# Side-chain replacements in an antibody Fv against a head-tail adaptor protein

The target was the head-tail adaptor protein from Streptosporangiaceae.

Target sequence: MSQWRVLIEENVGSANGKEWRVSDIYEVKGERAEARSIAYELAVRHQPQHPMNQGTRSVYRISDDEYLTTIKGATAKYHYRVVVAELLTLDASEELS

Starting Fv, each chain numbered sequentially: VH: QVQLVQSGAEVKKPGSSVKVSCKASGGSISDHPLSWVRQAPGQGLEWMGWIMPFLDYTNYAQKFQGRVIITADESSNTAYMELNSLKSEDTAVYYCAKDDVLEDKNSPGNYVFALTIWGQGTMVTVSS VL: DIVLTQTPLSLPVSLGDQASISCRSSQSVDDSNLFNDFHWYLQKPGQSPKLLIYKISNRFSGVPDRFSGSGSGTDFTLKISRVEAEDLGVYFCSQQEFGFKVTFGAGTKLELK

Backbone model:
């Protein structure tokens, strides 16, 4: 019955059109603990759209359900956020995009 | 420099249980996932399962589901593997092995996990 | 479940020979929806396994440059340009799936003729 998801938030788009948004949603078959392990691996290994030329990566555990990963680019720092979330849906067959 | 030191060899009877310890030094048991891998005499490596100690989450290979219990005690910096209902086929060397994060040199900014640190192994002999 | 098939299972050599070990996976590293990584481990006689090559071709710290890994998809190769006595032992290929699940090949024993 678990409706657990792992969300990734990051800046997407280019130039002055960059937006902070959910870039990926991963469905989790198991319970919250499995979602937490998935979130950890994504915090380490996910490849965000920015920066293209990646320098130092630092992974911060904010909680067991939330990570922030920073990546130094050529001229700026970028980051993405990984969040464990429970889907509260009115329709259990609904697919997220 | 992280090191894993395992408990000593054990001789067990069929139907009993064994609990092998794996103590980390030079680093935390909790930083990355830790796996247990066994090797029967003259045979290859068989992955049994892993624990992510900071999340207290375990995952077991299907073959061992229901017989193996993997735990960690952060205060003693030690992981444990308990195997129940022992059979002669469980005679093997049991290793703990810890993941580390490695950068792909061919694709900077891409990272992988691999089992970089291995304990010395613990021989468990199951005989009547 | 992933199955890794190593060939040969035994590889007798003379010191100074070039050696080549193959591993074939039942699941491509490219077919995974997420992460799926291929590694090589070496177990010298009487020792624990040690990481040799990670993510197909990266030599782990302290591994001599006579070791090289290559491959893609389902087919992977480990080469030793000039075998030395310290290279003797059993070589295992491995595939590590997303969620840290690990599969090993049966091993290839590199031994003197």
């Amino acid at each position: 019955m678990s409706q657990w998801r792992v969300l990734i938030e990051e800046n997407v788009g280019s130039a002055n059109g960059k937006e902070w948004r959910v870039s990926d949603i991963y469905e989790v078959k198991g319970e919250r603990a499995e979602a937490r392990s998935i979130a950890y691996e994504l915090a380490v290994r996910h490849q965000p759209q920015h920066p293209m030329n990646q320098g130092t990566r630092s992974v911060y555990r904010i909680s067991d359900d939330e990570y922030l990963t920073t990546i130094k680019g050529a001229t700026a720092k970028y980051h993405y956020r990984v969040v464990v979330a429970e889907l509260l849906t009115l329709d259990a067959s609904e697919e997220l995009s | 420099q992280v090191q894993l030191v395992q408990s000593g060899a054990e001789v067990k009877k069929p139907g009993s249980s064994v609990k092998v310890s794996c103590k980390a030094s030079g680093g935390s048991i909790s930083d990355h996932p830790l796996s247990w891998v066994r090797q029967a005499p003259g045979q290859g490596l068989e992955w049994m399962g892993w624990i992510m100690p900071f999340l207290d989450y375990t995952n077991y290979a299907q073959k061992f589901q229901g017989r193996v219990i993997i735990t960690a005690d952060e205060s003693s910096n030690t992981a444990y593997m308990e195997l129940n209902s022992l059979k002669s086929e469980d005679t093997a060397v049991y290793y703990c092995a810890k993941d580390d994060v490695l950068e792909d040199k061919n694709s900077p900014g891409n990272y992988v996990f691999a089992l970089t640190i291995w304990g010395q192994g613990t021989m468990v002999t199951v005989s009547s | 479940d992933i199955v890794l098939t190593q060939t040969p299972l035994s590889l007798p050599v003379s010191l100074g020979d070039q050696a080549s070990i193959s591993c074939r996976s039942s699941q491509s590293v490219d077919d995974s929806n997420l992460f799926n990584d291929f590694h090589w481990y070496l177990q010298k006689p009487g020792q624990s396994p040690k990481l040799l090559i990670y993510k197909i071709s990266n030599r782990f710290s302290g591994v001599p440059d006579r070791f090289s890994g290559s491959g893609s998809g389902t087919d992977f190769t480990l080469k030793i340009s000039r075998v030395e006595a310290e290279d003797l032992g059993v070589y295992f290929c491995s595939q590590q799936e997303f969620g840290f699940k690990v599969t090993f090949g049966a091993g290839t024993k590199l031994e003197l003729k």

Nothing was measured in an assay; all structures and effects on binding were predicted by a model.

## F to I at position H:113

Predicted binding after replacing F with I at heavy-chain position 113 was far worse than that of the parent, here the starting design. In CDR-H3, H:F113 had rested against target Y40, V44 and R45 (only binder residues carry the heavy and light prefixes H: and L:). The mutant could not be placed reliably, suggesting that a smaller, branched side chain could not span this patch as the ring had.

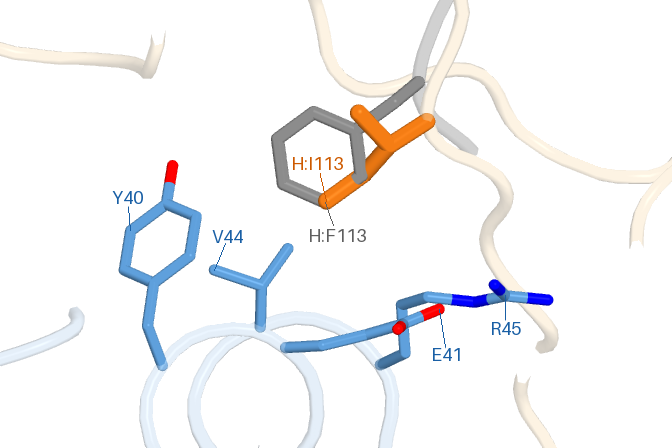
F to I at H:113, with the old side chain gray, the new one orange, and target Y40, E41, V44 and R45 blue. In every panel, a dashed line is a polar contact in that particular model; some don't hold up in repeat predictions, and the text doesn't count them.

## D to S at position H:31

Set against the parent, the mutant with D to S at H:31 was a far weaker predicted binder. H:D31, in CDR-H1, had only grazed target Y40, yet the mutant had no dependable binding arrangement. The replacement removed a negative charge, but the contacts did not explain so large a loss.

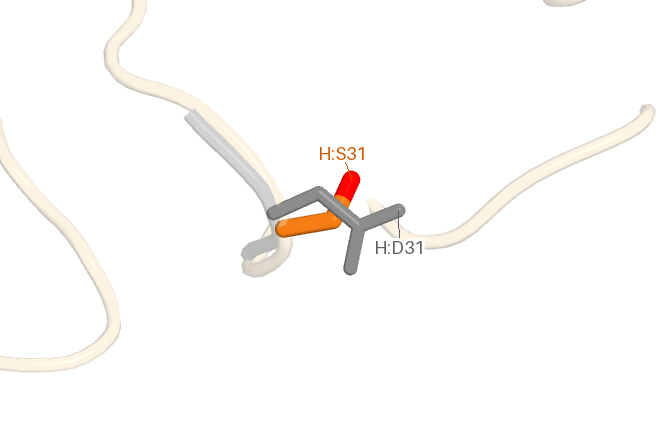
D to S at H:31, overlaid on the parent's pose, with no target residue near enough to draw.

## L to I at position H:55

Modelled binding worsened sharply with L to I at H:55. This CDR-H2 leucine had lain against target R36 and D64, whereas the mutant found no clear placement. Because the two side chains are isomers, shape probably mattered: isoleucine branches closer to the backbone.

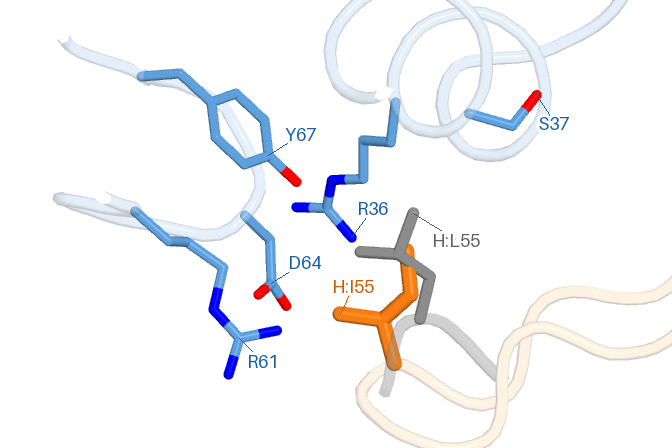
L to I at H:55, overlaid on the parent's pose beside target R36, S37, R61, D64 and Y67.

## P to A at position H:33

Computed binding after P to A at H:33 was worse than the parent's. The CDR-H1 proline had brushed target Y40; the Fv now sat differently, with alanine just reaching E41 and R45. Proline restricts the backbone, so its value may have lain in holding the loop's shape.

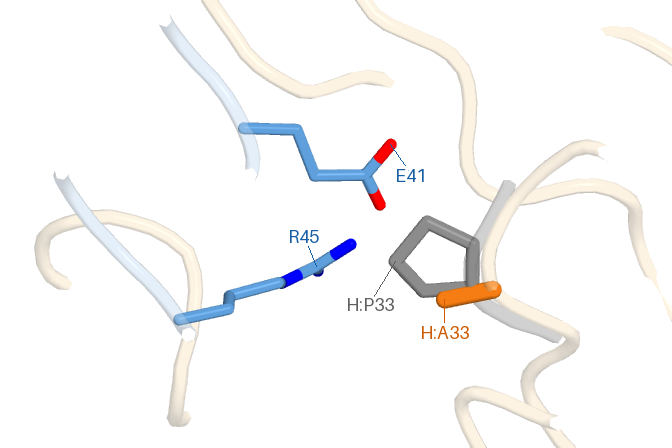
P to A at H:33, with the parent overlaid on the new pose near target E41 and R45.

## F to N at position L:98

The mutant with F to N at L:98 was predicted to bind far more weakly than the parent. The CDR-L3 ring had covered target I38 and E41, and with asparagine no credible complex emerged. A small polar amide was presumably a poor partner for hydrophobic I38.

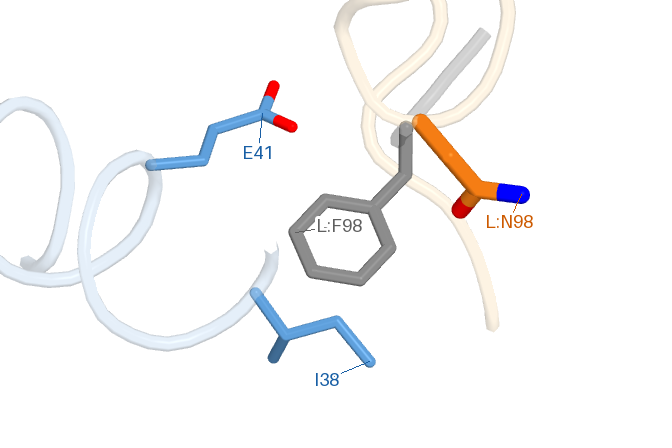
F to N at L:98, overlaid on the parent's pose beside target I38 and E41.

## V to L at position H:101

With V to L at H:101, expected binding worsened greatly. Both side chains touched target V44 from CDR-H3, but the hydrogen bond from H:H32 to target Y40 disappeared. An unfavorable approach between the positive charges of L:K55 and target R45 also vanished, without rescuing the mutant. The longer leucine may have nudged neighboring loops out of place.

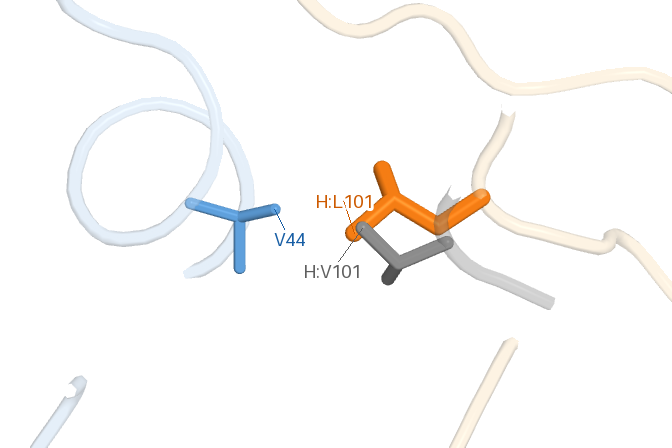
V to L at H:101, beside target V44.

## F to L at position H:54 and V to Y at position H:112

Predicted binding after F to L at H:54 together with V to Y at H:112 was much worse than the parent's. H:F54, in CDR-H2, had contacted target Y40 and R61, while H:V112, in CDR-H3, had met R45. The mutant could not be positioned with confidence. The lost ring, the added bulk or both could have been responsible.

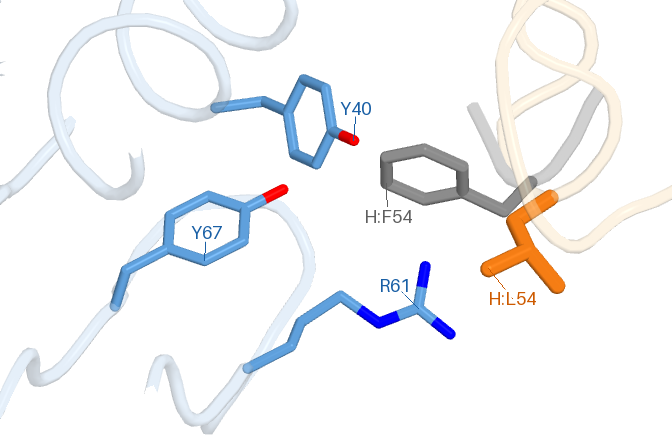
F to L at H:54, overlaid on the parent's pose beside target Y40, R61 and Y67.

## F to Y at position H:54

Compared with the parent, the mutant with F to Y at H:54 was a far weaker binder in the model. Tyrosine retained the ring that had met target Y40 and R61, yet no reliable complex resulted. The site perhaps lacked room or a hydrogen-bonding partner for the added hydroxyl.

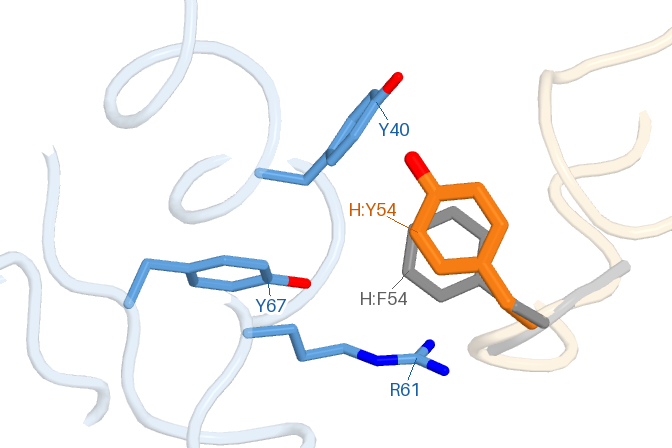
F to Y at H:54, overlaid on the parent's pose beside target Y40, R61 and Y67.

## Y to T at position H:57

Computed binding improved with Y to T at H:57, and this mutant succeeded the starting design as parent. The CDR-H2 tyrosine had stretched across A33, E34 and S37 of a target helix; threonine reached only A33. Elsewhere, H:W50 now met S37 and H:F54 gained a backbone hydrogen bond to R61, although L:F98 lost contact with E41. Trimming the bulky ring may have let its neighbors settle closer.

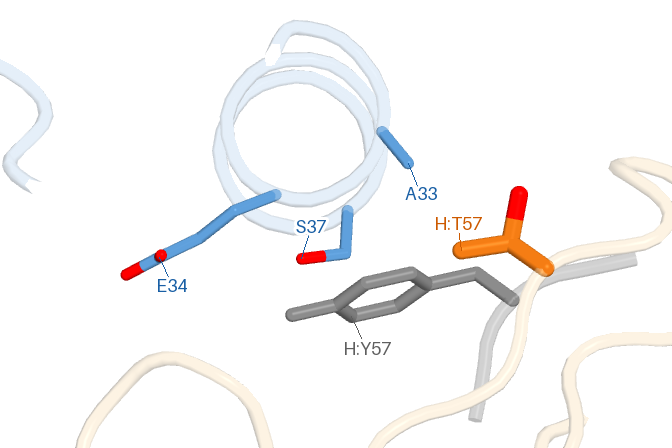
Y to T at H:57, beside target A33, E34 and S37.

## F to I at position H:54 and Y to I at position H:111

After F to I at H:54 and Y to I at H:111, modelled binding was far worse than that of the new parent. The Fv shifted, and H:54 traded target Y40 and R61 for S37, I38 and E41. In CDR-H3, H:111 lost its backbone hydrogen bond to R45, stayed against R57, and gained a V44 contact and a backbone-to-backbone bond with R57. The new contacts apparently did not compensate, though neither replacement could be blamed alone.

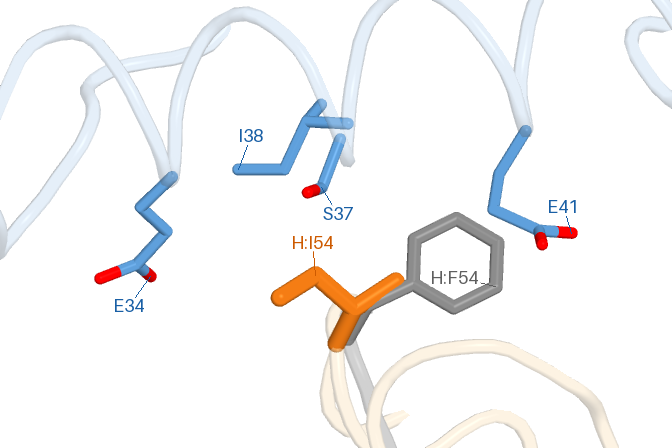
F to I at H:54, with the parent overlaid on the new pose near target E34, S37, I38 and E41.

## F to D at position L:100

The mutant with F to D at L:100 was a much weaker predicted binder than the parent. The CDR-L3 phenylalanine had pressed against target Y40 and E41; the mutant's placement was uncertain. Aspartate removed the aromatic surface and probably brought a repelling negative charge near E41.

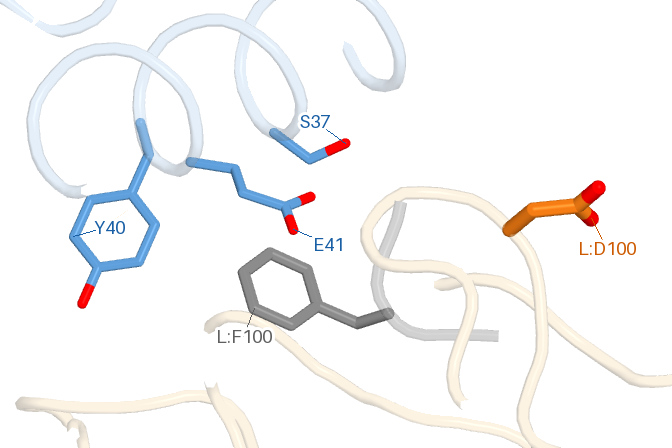
F to D at L:100, overlaid on the parent's pose beside target S37, Y40 and E41.

## L to F at position H:55

Expected binding worsened with L to F at H:55. Phenylalanine kept the contact with target D64 but lost R36, and neighboring H:F54 lost both its Y40 contact and its backbone hydrogen bond to R61. As with isoleucine, the site seemed to prefer leucine's shape.

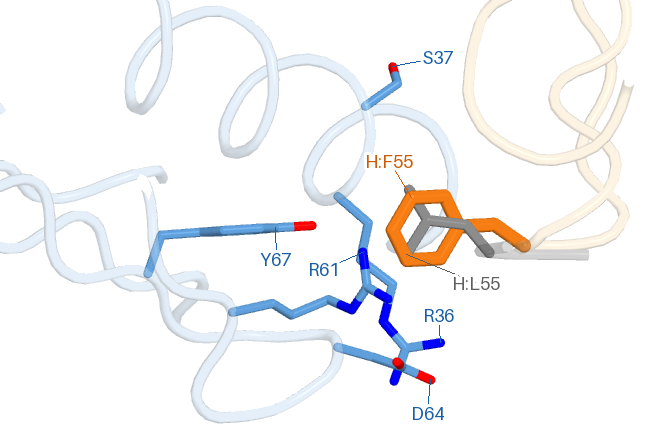
L to F at H:55, beside target R36, S37, R61, D64 and Y67.

## G to N at position L:99

Predicted binding after G to N at L:99 was better than the parent's, and the replacement was carried forward. The CDR-L3 glycine had offered only a backbone hydrogen bond to target E41. Asparagine preserved it, added a hydrogen bond to S37 and leaned against I38, while H:D31 gained a backbone hydrogen bond to Y40. The amide appeared to fill unused space beside a polar partner.

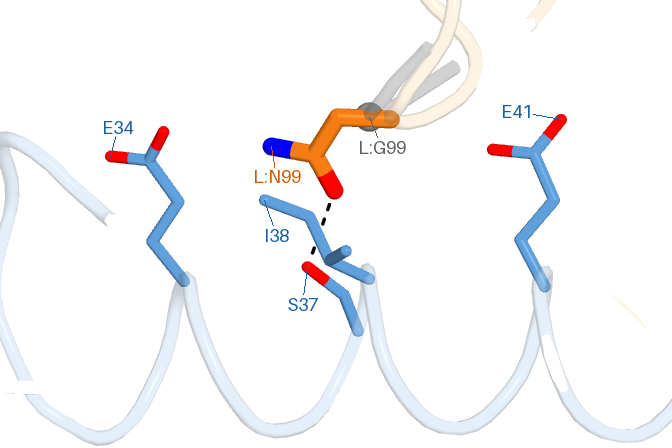
G to N at L:99, beside target E34, S37, I38 and E41.

## M to L at position H:52 and F to Y at position L:98

The mutant combining M to L at H:52 with F to Y at L:98 was a stronger computed binder than the parent and took its place. In CDR-H2, methionine had touched target S37 and Y40, whereas leucine touched only Y40. Tyrosine maintained the ring contact with I38, and H:H32 lost its hydrogen bond to Y40. These contacts did not explain the gain, and neither replacement was tried separately.

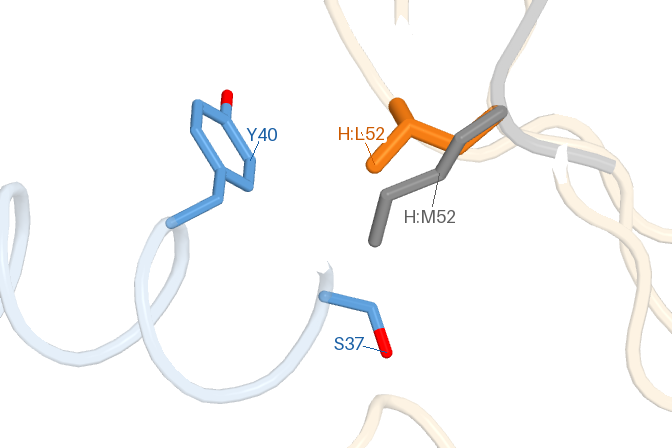
M to L at H:52, beside target S37 and Y40.

## F to M at position H:54

Modelled binding worsened steeply with F to M at H:54. In this parent the ring lay among target Y40, R61 and Y67; methionine ended up elsewhere, against Y26 and L42. A flexible chain probably could not substitute for a flat ring among aromatic and arginine side chains.

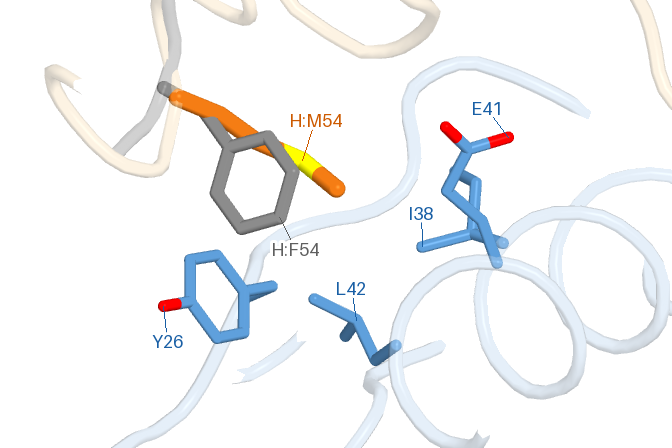
F to M at H:54, with the parent overlaid on the new pose near target Y26, I38, E41 and L42.

## L to I at position H:55 in the later parent

When L to I at H:55 was repeated, predicted binding was again far worse than the parent's. Leucine had still contacted target R36 and D64, and isoleucine again gave no trustworthy complex. The intervening replacements had apparently not relaxed this site's demand on shape.

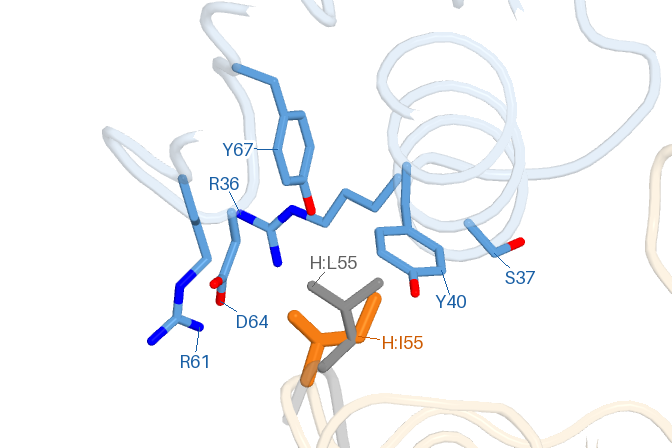
L to I at H:55, overlaid on the parent's pose beside target R36, S37, Y40, R61, D64 and Y67.

## The resulting design

The best design carried Y to T at H:57, G to N at L:99, M to L at H:52 and F to Y at L:98. Its interface was modelled with confidence, and its predicted binding was far better than that of the starting Fv.

Final sequence: VH: QVQLVQSGAEVKKPGSSVKVSCKASGGSISDHPLSWVRQAPGQGLEWMGWILPFLDTTNYAQKFQGRVIITADESSNTAYMELNSLKSEDTAVYYCAKDDVLEDKNSPGNYVFALTIWGQGTMVTVSS VL: DIVLTQTPLSLPVSLGDQASISCRSSQSVDDSNLFNDFHWYLQKPGQSPKLLIYKISNRFSGVPDRFSGSGSGTDFTLKISRVEAEDLGVYFCSQQEYNFKVTFGAGTKLELK

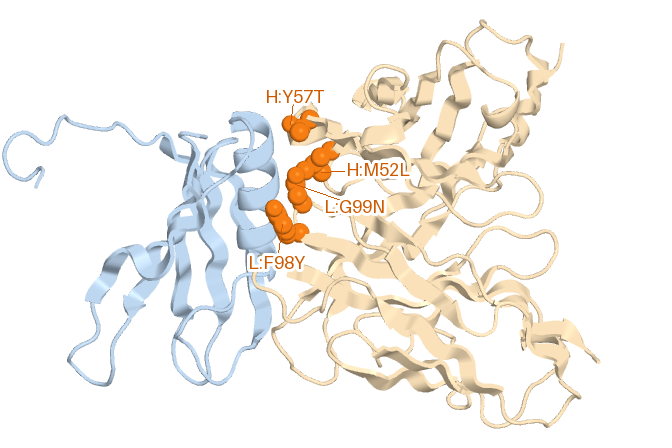
The whole final complex, with the target pale blue, the binder pale orange and the side chains changed from the start as orange spheres.

## What the target wanted from a binder

The predictions favored aromatic rings against the target's helical face: phenylalanine at H:54, H:113 and L:100 around Y40, and phenylalanine or tyrosine at L:98 against I38. They preferred particular aliphatic shapes, with leucine at H:55 against R36 and D64 and valine at H:101 against V44. Near A33 and S37, they favored a compact threonine at H:57 and a hydrogen-bonding asparagine at L:99. Leucine at H:52 and tyrosine at L:98 were supported only as a pair.

Backbone hydrogen bonds from H:G109 and H:Y111, packing by L:F35 and a salt bridge from L:D37 to target R45 also supported the modelled interface, although none was probed alone. The predictions argued against removing the central rings, adding a hydroxyl at H:54, altering the size or branching of H:55 or H:101, placing an acid at L:100 beside E41, or giving up H:D31 or H:P33 despite their sparse contacts.